Designing a minibinder against a PaaI family thioesterase

The target is a PaaI family thioesterase from Xenophilus, possibly one domain of the full protein. The site spans several beta strands, nearby loops and a helical stretch near the N-terminus, and it mixes charged side chains with hydrophobic ones.

Target sequence: MSEPAGAATRRPDPALRARVARIFEGAPFVADIGLQLVDAGQGWCETALPLAARHLQHGGVAHAGVISTLADHTAGAAAQTLCAPGQTVVTAEFKLNLLRPGQGRLLCVAEVLKAGRNFHVVEAEVFGQRGSEQVRVAKFNGTMAIVAGDF

The starting binder has 91 residues: DDAARRRSAGVLALTLPAPDVTVEVRLRETSEGEEWLGFLVLDRAGEVERRRWFPRDDPEVPLLRTAADLRRNRDRVREIVRRHFGIEAAR

Co-folded model of the target and the binder:
Amino acid sequence: MSEPAGAATRRPDPALRARVARIFEGAPFVADIGLQLVDAGQGWCETALPLAARHLQHGGVAHAGVISTLADHTAGAAAQTLCAPGQTVVTAEFKLNLLRPGQGRLLCVAEVLKAGRNFHVVEAEVFGQRGSEQVRVAKFNGTMAIVAGDF
Amino acid sequence: DDAARRRSAGVLALTLPAPDVTVEVRLRETSEGEEWLGFLVLDRAGEVERRRWFPRDDPEVPLLRTAADLRRNRDRVREIVRRHFGIEAAR
């Protein structure tokens, strides 16, 4: 049983979660990384990544690129939950602050901070394991461009 | 729609101030109906730095099922915080 990454201010939406899950299943890069959907709702998404050897940099902790992928995909999924049929998102820009080494099972929660007509502004946080608790590993801030298309 | 305007994790049930940090105790239900009790350690800027979630039937948190239970049992909650985070929270 995976521990939830997110919060109750993020109202769960089972139908939206199921839709996001199908997008995850159809994304080869995300599937290859091993990213797992935990939960989703209007304007937010929670994911997890159990770290394997292929995710580690030479010092034995999560590679920055792995953390970036986790945060960016989770942020995109959060933005996608606000898109109308025939719309999707692509990442326009982001900044990632790496705060602590990532170990164990990584958890990410993303939330749309500002929904717009052409862009969604998204924040995400990544947590790693330290003993029996989760500690913040990274902070993501990004802009998702709304474009025509479907996942 | 008060829930849509909040940006904090879970429904806040209890706040325990401590030196240099604040511990928030929150109640959450997942989309799959699972009930969780969360302890979030916030730094001075209000950012969550450490957290731990327990399923509500976890033997570490017996009989702490509602916000009223948590507030009624503040001393037990403080002991859980001390034991699991090493934080001596105010009464």

Every structure and binding effect described here is computed, and none is measured. Each trial mutates the binder and is compared with the parent sequence, the best design up to that point.

Trial 1. Glu47 to Val changes a loop residue that forms salt bridges with target Arg136 and Lys139, close to the like-charged Glu125. The mutation is predicted to be damaging and is dropped. The variant cannot be placed reliably on the target. The two salt bridges, which valine cannot make, probably outweigh any repulsion from Glu125.

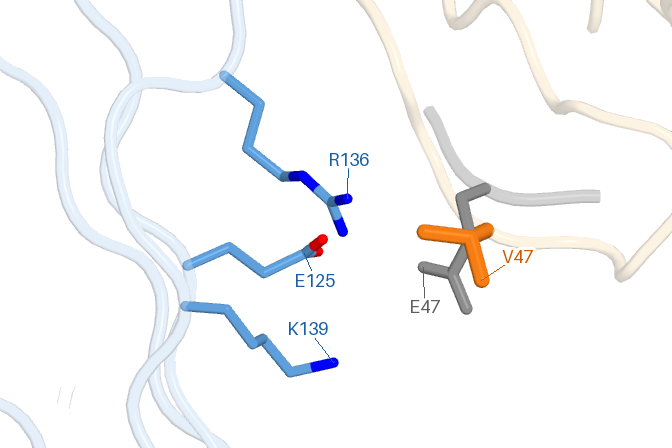
Glu47 to Val near target Glu125, Arg136 and Lys139, with the old side chain gray, the new one orange and target residues blue. In every panel, a dashed line is a polar contact in that particular model; the text goes by what most predictions agree on, which may be fewer bonds.

Trial 2. Ser8 to Leu alters a position in the N-terminal loop that has no consistent target contact. It is predicted to be tolerated, ranking about level, and the parent sequence stays. Leucine lies against target Ala7 and adds a backbone hydrogen bond to it, but contact this near the target's N-terminus apparently counts for little.

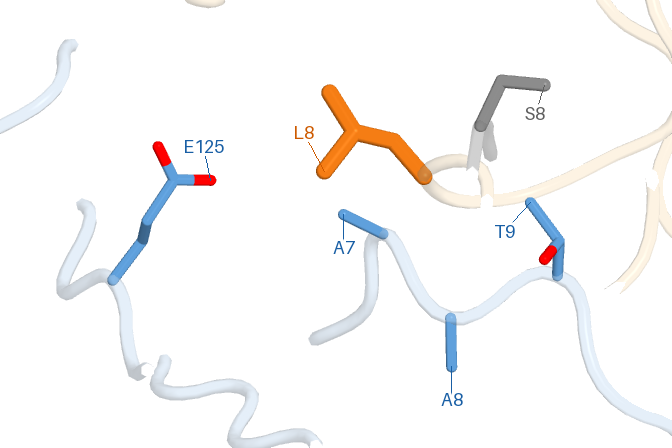
Ser8 to Leu with target Ala7, Ala8, Thr9 and Glu125.

Trial 3. Asp2 to Ser, Arg6 to Ser and Arg26 to Tyr go in together. Only Arg6 has a regular contact, against target Thr9. The variant ranks higher and becomes the parent sequence. The pose shifts, bringing Ser6 against target Glu125 and binder Ala9 against target Trp44, while Ser2 and Tyr26 make no lasting contact. A smaller residue 6 may help the loop settle, but the three effects cannot be separated.

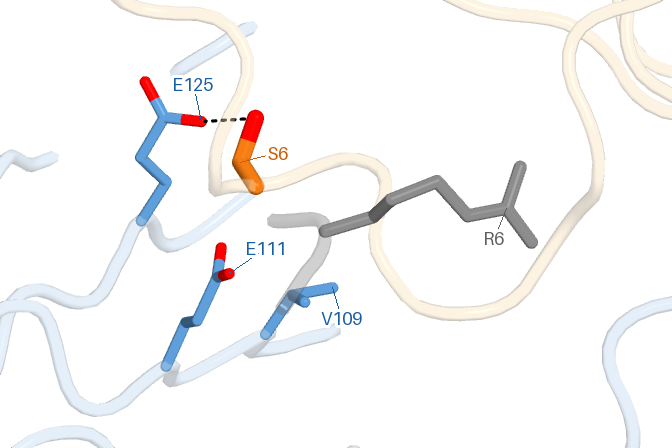
Arg6 to Ser with target Val109, Glu111 and Glu125, the old binder overlaid on the new pose.

Trial 4. Glu47 to Leu is paired with Arg50 to Gln. Glu47 bridges to target Arg136 and Lys139, and Arg50, on the binder's fourth strand, to target Glu133. The pair comes out far behind in the prediction and is discarded. No dependable pose emerges. Both mutations remove a paired charge, and trial 1 suggests that the loss at 47 could explain part of the drop.

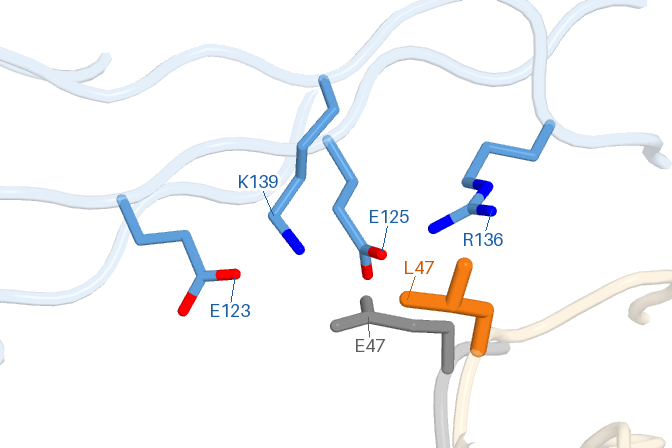
Glu47 to Leu overlaid on the earlier pose, with target Glu123, Glu125, Arg136 and Lys139.

Trial 5. Ser8 to Thr comes with Arg28 to Tyr. Ser8 only grazes target Arg10, whereas Arg28, on the second strand, forms a salt bridge with target Glu46. This variant ranks far lower and is not kept. Its position on the target is uncertain. Since position 8 accepted leucine earlier, the lost positive charge at 28 is the likelier cause, though it is not tested alone.

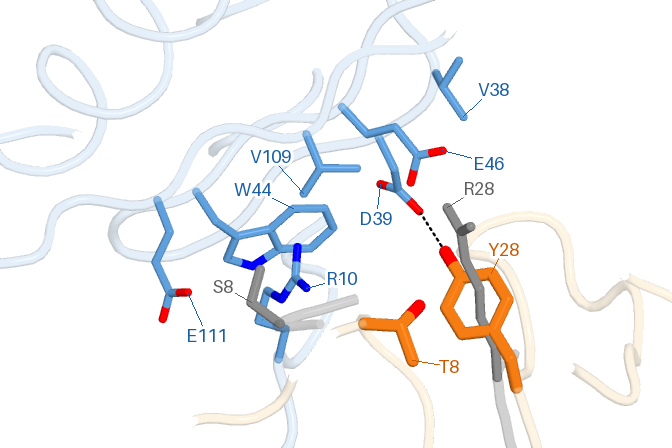
Arg28 to Tyr and Ser8 to Thr, with target residues including Arg10, Trp44 and Glu46.

Trial 6. The mutations are Glu29 to Trp, Asp43 to Val and Arg51 to Glu. Glu29 and Asp43 just brush target Pro12 and Arg136, respectively. Arg51 pairs with target Glu46, rests on Phe127 and Gln134, and hydrogen bonds to Gln134 through side chain and backbone. The set is predicted to be very damaging and is dropped. No reliable complex is modelled. The charge reversal at 51 is the main suspect, as it would put an acid beside target Glu46.

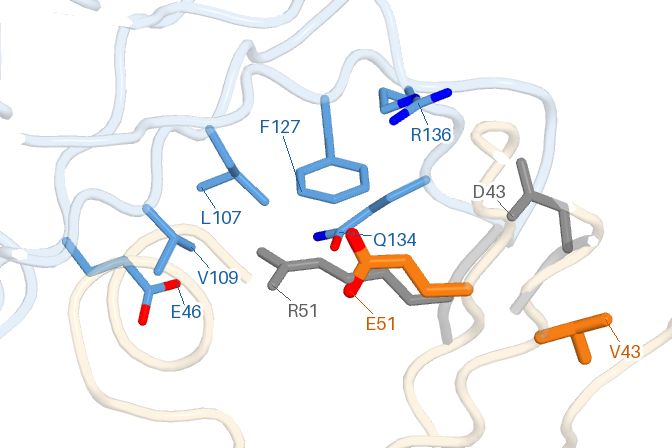
Arg51 to Glu and Asp43 to Val overlaid on the earlier pose, with target residues including Glu46, Phe127, Gln134 and Arg136.

Trial 7. Val11 to Asp and Arg52 to Ile replace residues that lie against target Thr9 and Ser132, respectively, with Arg52 also hydrogen bonding to that serine. The combination is predicted to be advantageous and is carried forward. Asp11 forms a salt bridge with target Arg11, and Ile52 sits against target Ser132 and Glu133. Either the new charge pair or a branched side chain well suited to a strand could be responsible.

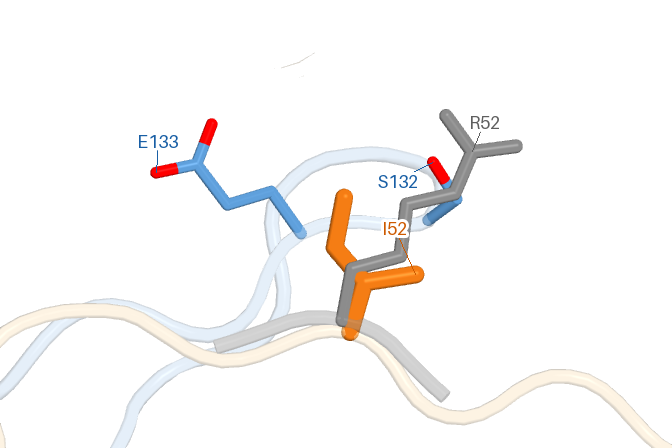
Arg52 to Ile with target Ser132 and Glu133.

Trial 8. Glu32 to Trp and Val48 to Arg change two loop residues. Glu32 has a salt bridge with target Arg17, and Val48 contacts the ring of target Phe127. The variant comes out far behind in the prediction, so the parent sequence stands. There is no trustworthy pose to inspect. Losing the charge pair, putting a long charged side chain at a hydrophobic contact, or both, could account for it.

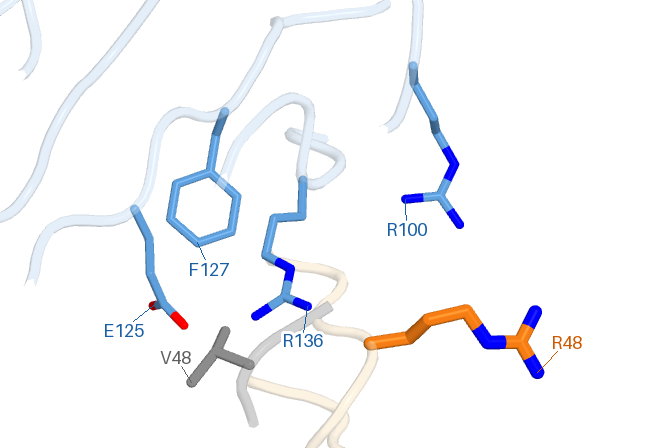
Val48 to Arg overlaid on the earlier pose, with target Arg100, Glu125, Phe127 and Arg136.

Trial 9. Glu49 to Leu changes a fourth-strand residue that bridges to target Arg100 and Arg136 and pairs its backbone with that of Arg136. On its own, this mutation ranks far lower and is rejected. Leucine keeps the backbone hydrogen bond but loses both salt bridges. Strand pairing therefore seems insufficient here without an acid to answer the two arginines.

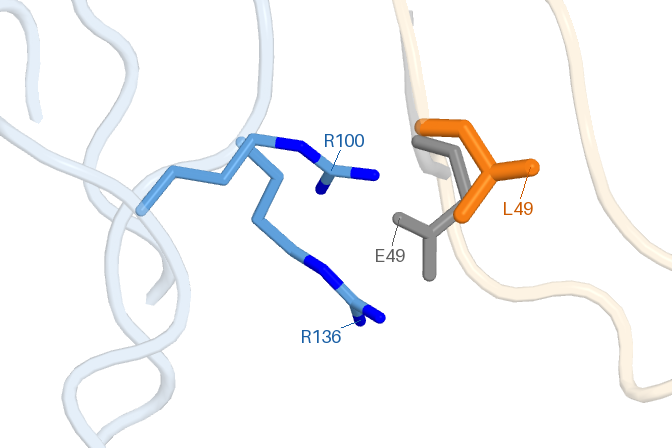
Glu49 to Leu with target Arg100 and Arg136.

Trial 10. Glu29 to Pro accompanies Glu47 to Asp. Glu29 has slight contact with target Pro12, and Glu47 has its salt bridges to target Arg136 and Lys139. The variant ranks lower and is set aside. Asp47 keeps both bridges and Pro29 meets target Arg11, but binder Arg5 loses its bridges to target Glu111 and Glu123, and binder Ser6 loses a backbone hydrogen bond to target Arg10. Proline may distort the second strand, or aspartate's shorter reach may matter.

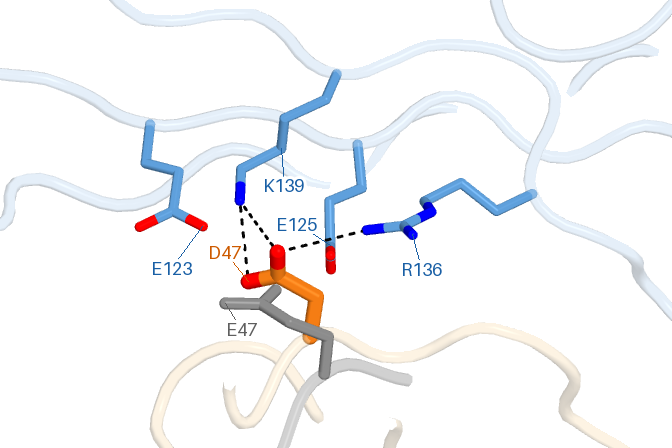
Glu47 to Asp with target Glu123, Glu125, Arg136 and Lys139.

Trial 11. Arg7 to Ala is combined with Asp69 to Glu. Arg7, which bridged to target Glu111 in the starting design, now only skims target Arg10, and Asp69, on the first helix, has no regular contact. The pair comes out ahead in the prediction and is adopted. In a shifted pose, Ala7 nestles against target Trp44 and Glu111, binder Ala3 reaches target Val109 and Ala110, and binder Ser2 hydrogen bonds to target Glu125. Binder Arg5 gives up its salt bridges and Ala9 leaves target Trp44. Glu69 still makes no contact, so the likelier explanation is that a small residue 7 lets the loop lie closer.

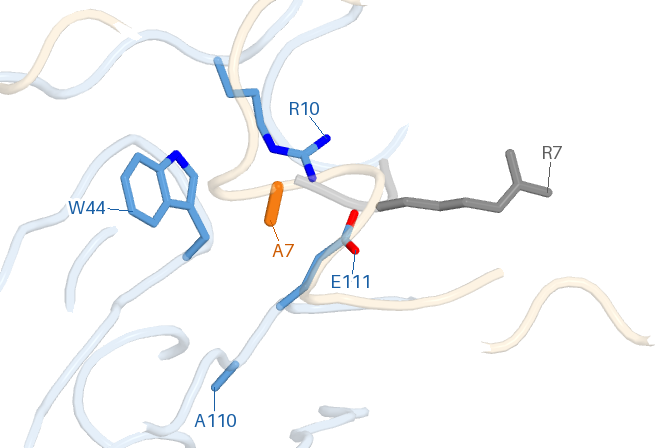
Arg7 to Ala with target Arg10, Trp44, Ala110 and Glu111, the old binder overlaid on the new pose.

Trial 12. Ser6 to Gly removes a side chain that now hydrogen bonds to target Glu111. The mutation is predicted to be advantageous and joins the parent sequence. Gly6 hardly contacts the target, but binder Ala7 moves against target Arg10, and its backbone hydrogen bond switches from target Trp44 to Glu111. Glycine's small size and backbone freedom probably let its neighbor sit better.

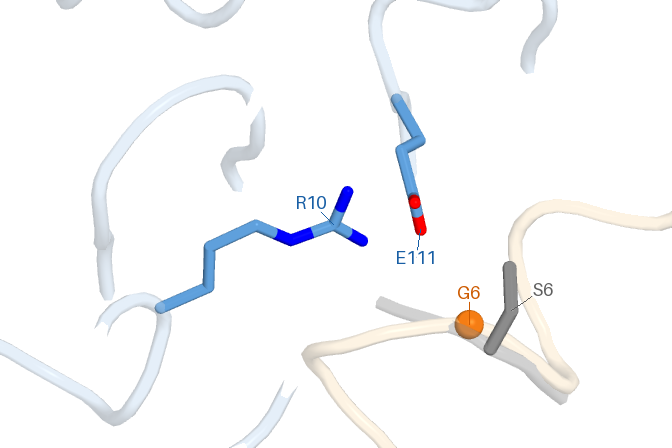
Ser6 to Gly with target Arg10 and Glu111.

Trial 13. Asp1 to Ser goes in with Arg28 to Lys. Asp1 lies on target Leu113 and makes a backbone hydrogen bond to Lys139, but is near the like-charged Glu123. Arg28 pairs with target Glu46. The variant ranks higher and both mutations are kept. Ser1 retains the backbone bond and adds a hydrogen bond to target Glu123, while Lys28 preserves the salt bridge. Trading repulsion for a hydrogen bond is a plausible reason, though lysine may contribute.

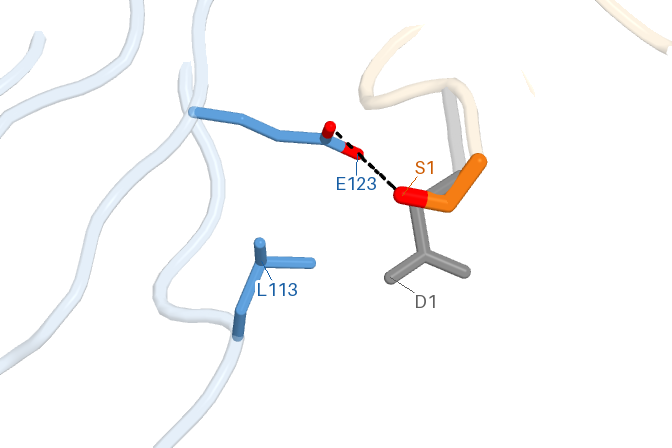
Asp1 to Ser with target Leu113 and Glu123.

Trial 14. Asp43 to Pro and Val48 to Arg are tried together. Asp43 has no persistent contact, and Val48 rests on target Phe127. The result is predicted to be strongly damaging and is not kept. The binder takes a different pose, in which Arg48 bridges to target Glu123 but sits near the like-charged Lys139, and Pro43 makes no steady contact. Taken with trial 8, this suggests that arginine suits position 48 poorly, although it is never tested alone.

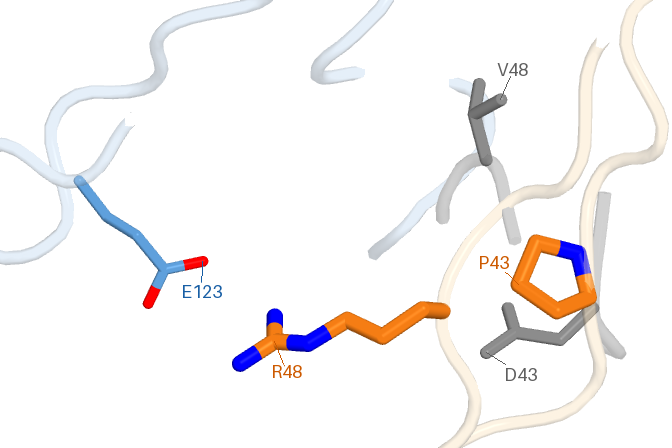
Val48 to Arg and Asp43 to Pro with target Glu123, the old binder overlaid on the new pose.

Trial 15. Ser2 to Asp, Ala7 to Arg and Lys28 to Arg restore three starting residues. Ser2 hydrogen bonds to target Glu123 and Glu125, Ala7 contacts target Arg10, Trp44 and Glu111, and Lys28 pairs with target Glu46. The variant ranks far lower and is discarded. Arg28 keeps the salt bridge, but the pose shifts, Asp2 and Arg7 make only glancing contacts, and binder Ser1 loses its hydrogen bonds. New contacts from binder Ala9 and Gly10 do not compensate. An acid beside target glutamates and bulk at 7 probably both unseat the loop.

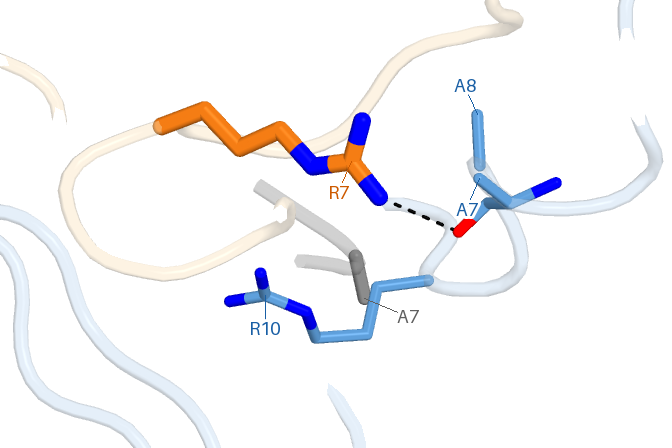
Ala7 to Arg with target Ala7, Ala8 and Arg10, the old binder overlaid on the new pose.

Trial 16. This trial makes Gly6 to Ala, Ser8 to Ala and Thr30 to Leu. Gly6 grazes target Glu111, Ser8 lies against target Trp44, and Thr30 brushes target Pro12 and Asp39. The set comes out well behind in the prediction and is dropped. Ala6 meets target Glu111, Ala8 leaves Trp44, and Leu30 gains nothing, while binder Ser1 and Ser2 lose hydrogen bonds. Even a methyl group at 6 may displace the loop, though the change at 8 could as well.

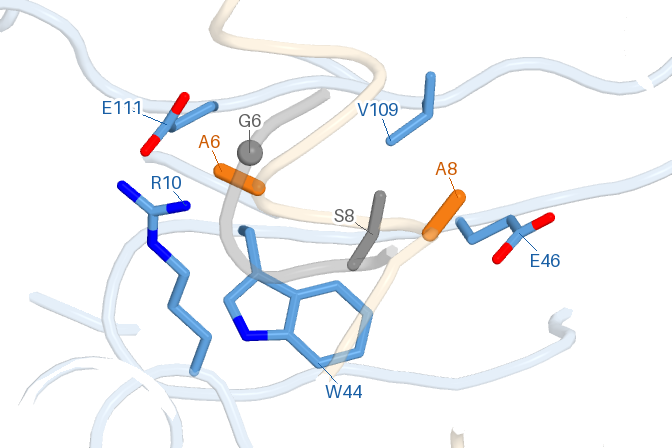
Ser8 to Ala and Gly6 to Ala, with target residues including Arg10, Trp44, Val109 and Glu111.

Trial 17. Glu29 to Lys is paired with Arg51 to Met. Glu29 is at the fringe of target Pro12, while Arg51 engages target Glu46, Phe127 and Gln134. A large drop in rank follows, and the parent sequence stays. No convincing pose is found. Methionine keeps much of the length but cannot form the salt bridge, which may be the reason. As in trial 6, though, position 29 changes too.

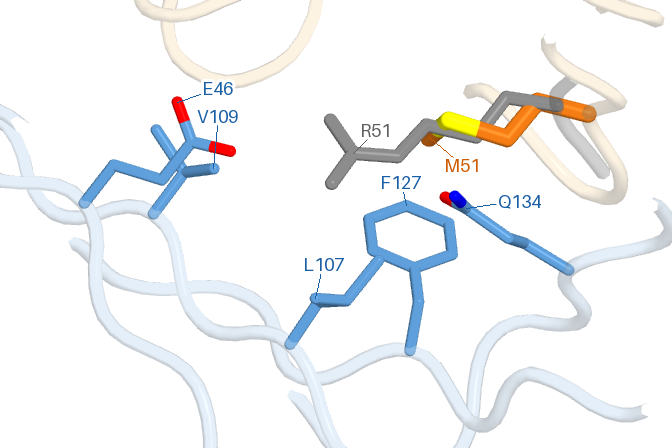
Arg51 to Met with target Glu46, Leu107, Val109, Phe127 and Gln134.

Trial 18. Ala3 to Ser comes with Gly6 to Ala. Ala3 fits against target Val109, Ala110 and Glu123, with backbone hydrogen bonds to Glu123 and Glu125, while Gly6 just reaches target Glu111. The pair is predicted to be very damaging and is rejected. Ser3 holds no steady contact, Ala6 ends up on target Phe127, and binder Ser1 and Ser2 lose hydrogen bonds. A hydroxyl may suit the partly hydrophobic spot at 3 poorly, and alanine at 6 again accompanies a dislodged N-terminus.

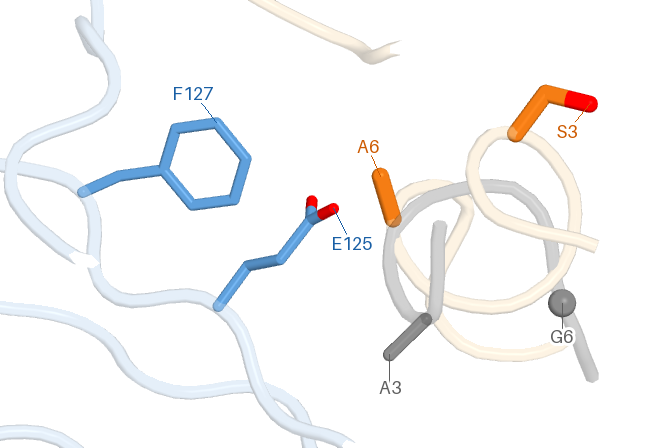
Ala3 to Ser and Gly6 to Ala with target Glu125 and Phe127, the old binder overlaid on the new pose.

The best design overall is the one from trial 13, which ranks far higher than the start and has a confidently predicted interface. It carries Ser1, Ser2, Gly6, Ala7, Asp11, Tyr26, Lys28, Ile52 and Glu69.

Final sequence: SSAARGASAGDLALTLPAPDVTVEVYLKETSEGEEWLGFLVLDRAGEVERRIWFPRDDPEVPLLRTAAELRRNRDRVREIVRRHFGIEAAR

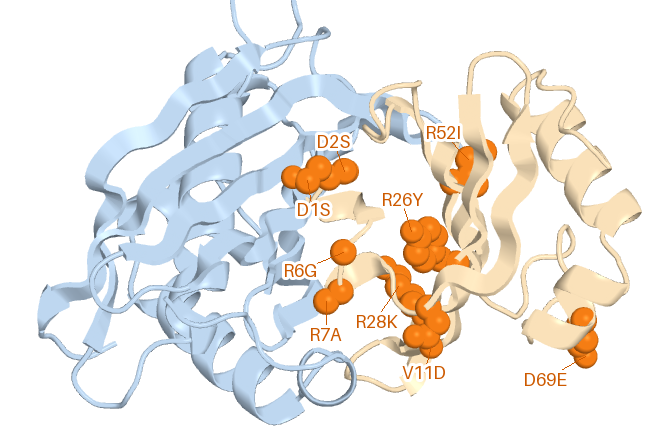
The whole final complex, with the target pale blue, the binder pale orange and side chains that differ from the start as orange spheres.

The predictions favor a binder strand that pairs with the target backbone at Gln134 and Arg136 and matches the surrounding charges. Binder Glu49, facing target Arg100 and Arg136, and Glu47, facing Arg136 and Lys139, have the clearest support, each from a single mutation. Combined mutations also point to Arg51 and a positive residue at 28 for target Glu46, and to a compact hydrophobic residue at 48 for target Phe127. Binder Arg50 with target Glu133, Glu32 with target Arg17, and Ser31 with target Asp39 round out the modelled interface, though their individual worth is untested.

At the N-terminus, the predictions favor small, uncharged residues: serines at 1 and 2 to hydrogen bond with target Glu123 and Glu125, alanines at 3 and 7 against target Val109 and Trp44, and glycine at 6. They argue against acids at 1 and 2, bulk at 6 and 7, arginine at 48, and trading the salt bridges at 47, 49 or 51 for hydrophobic side chains.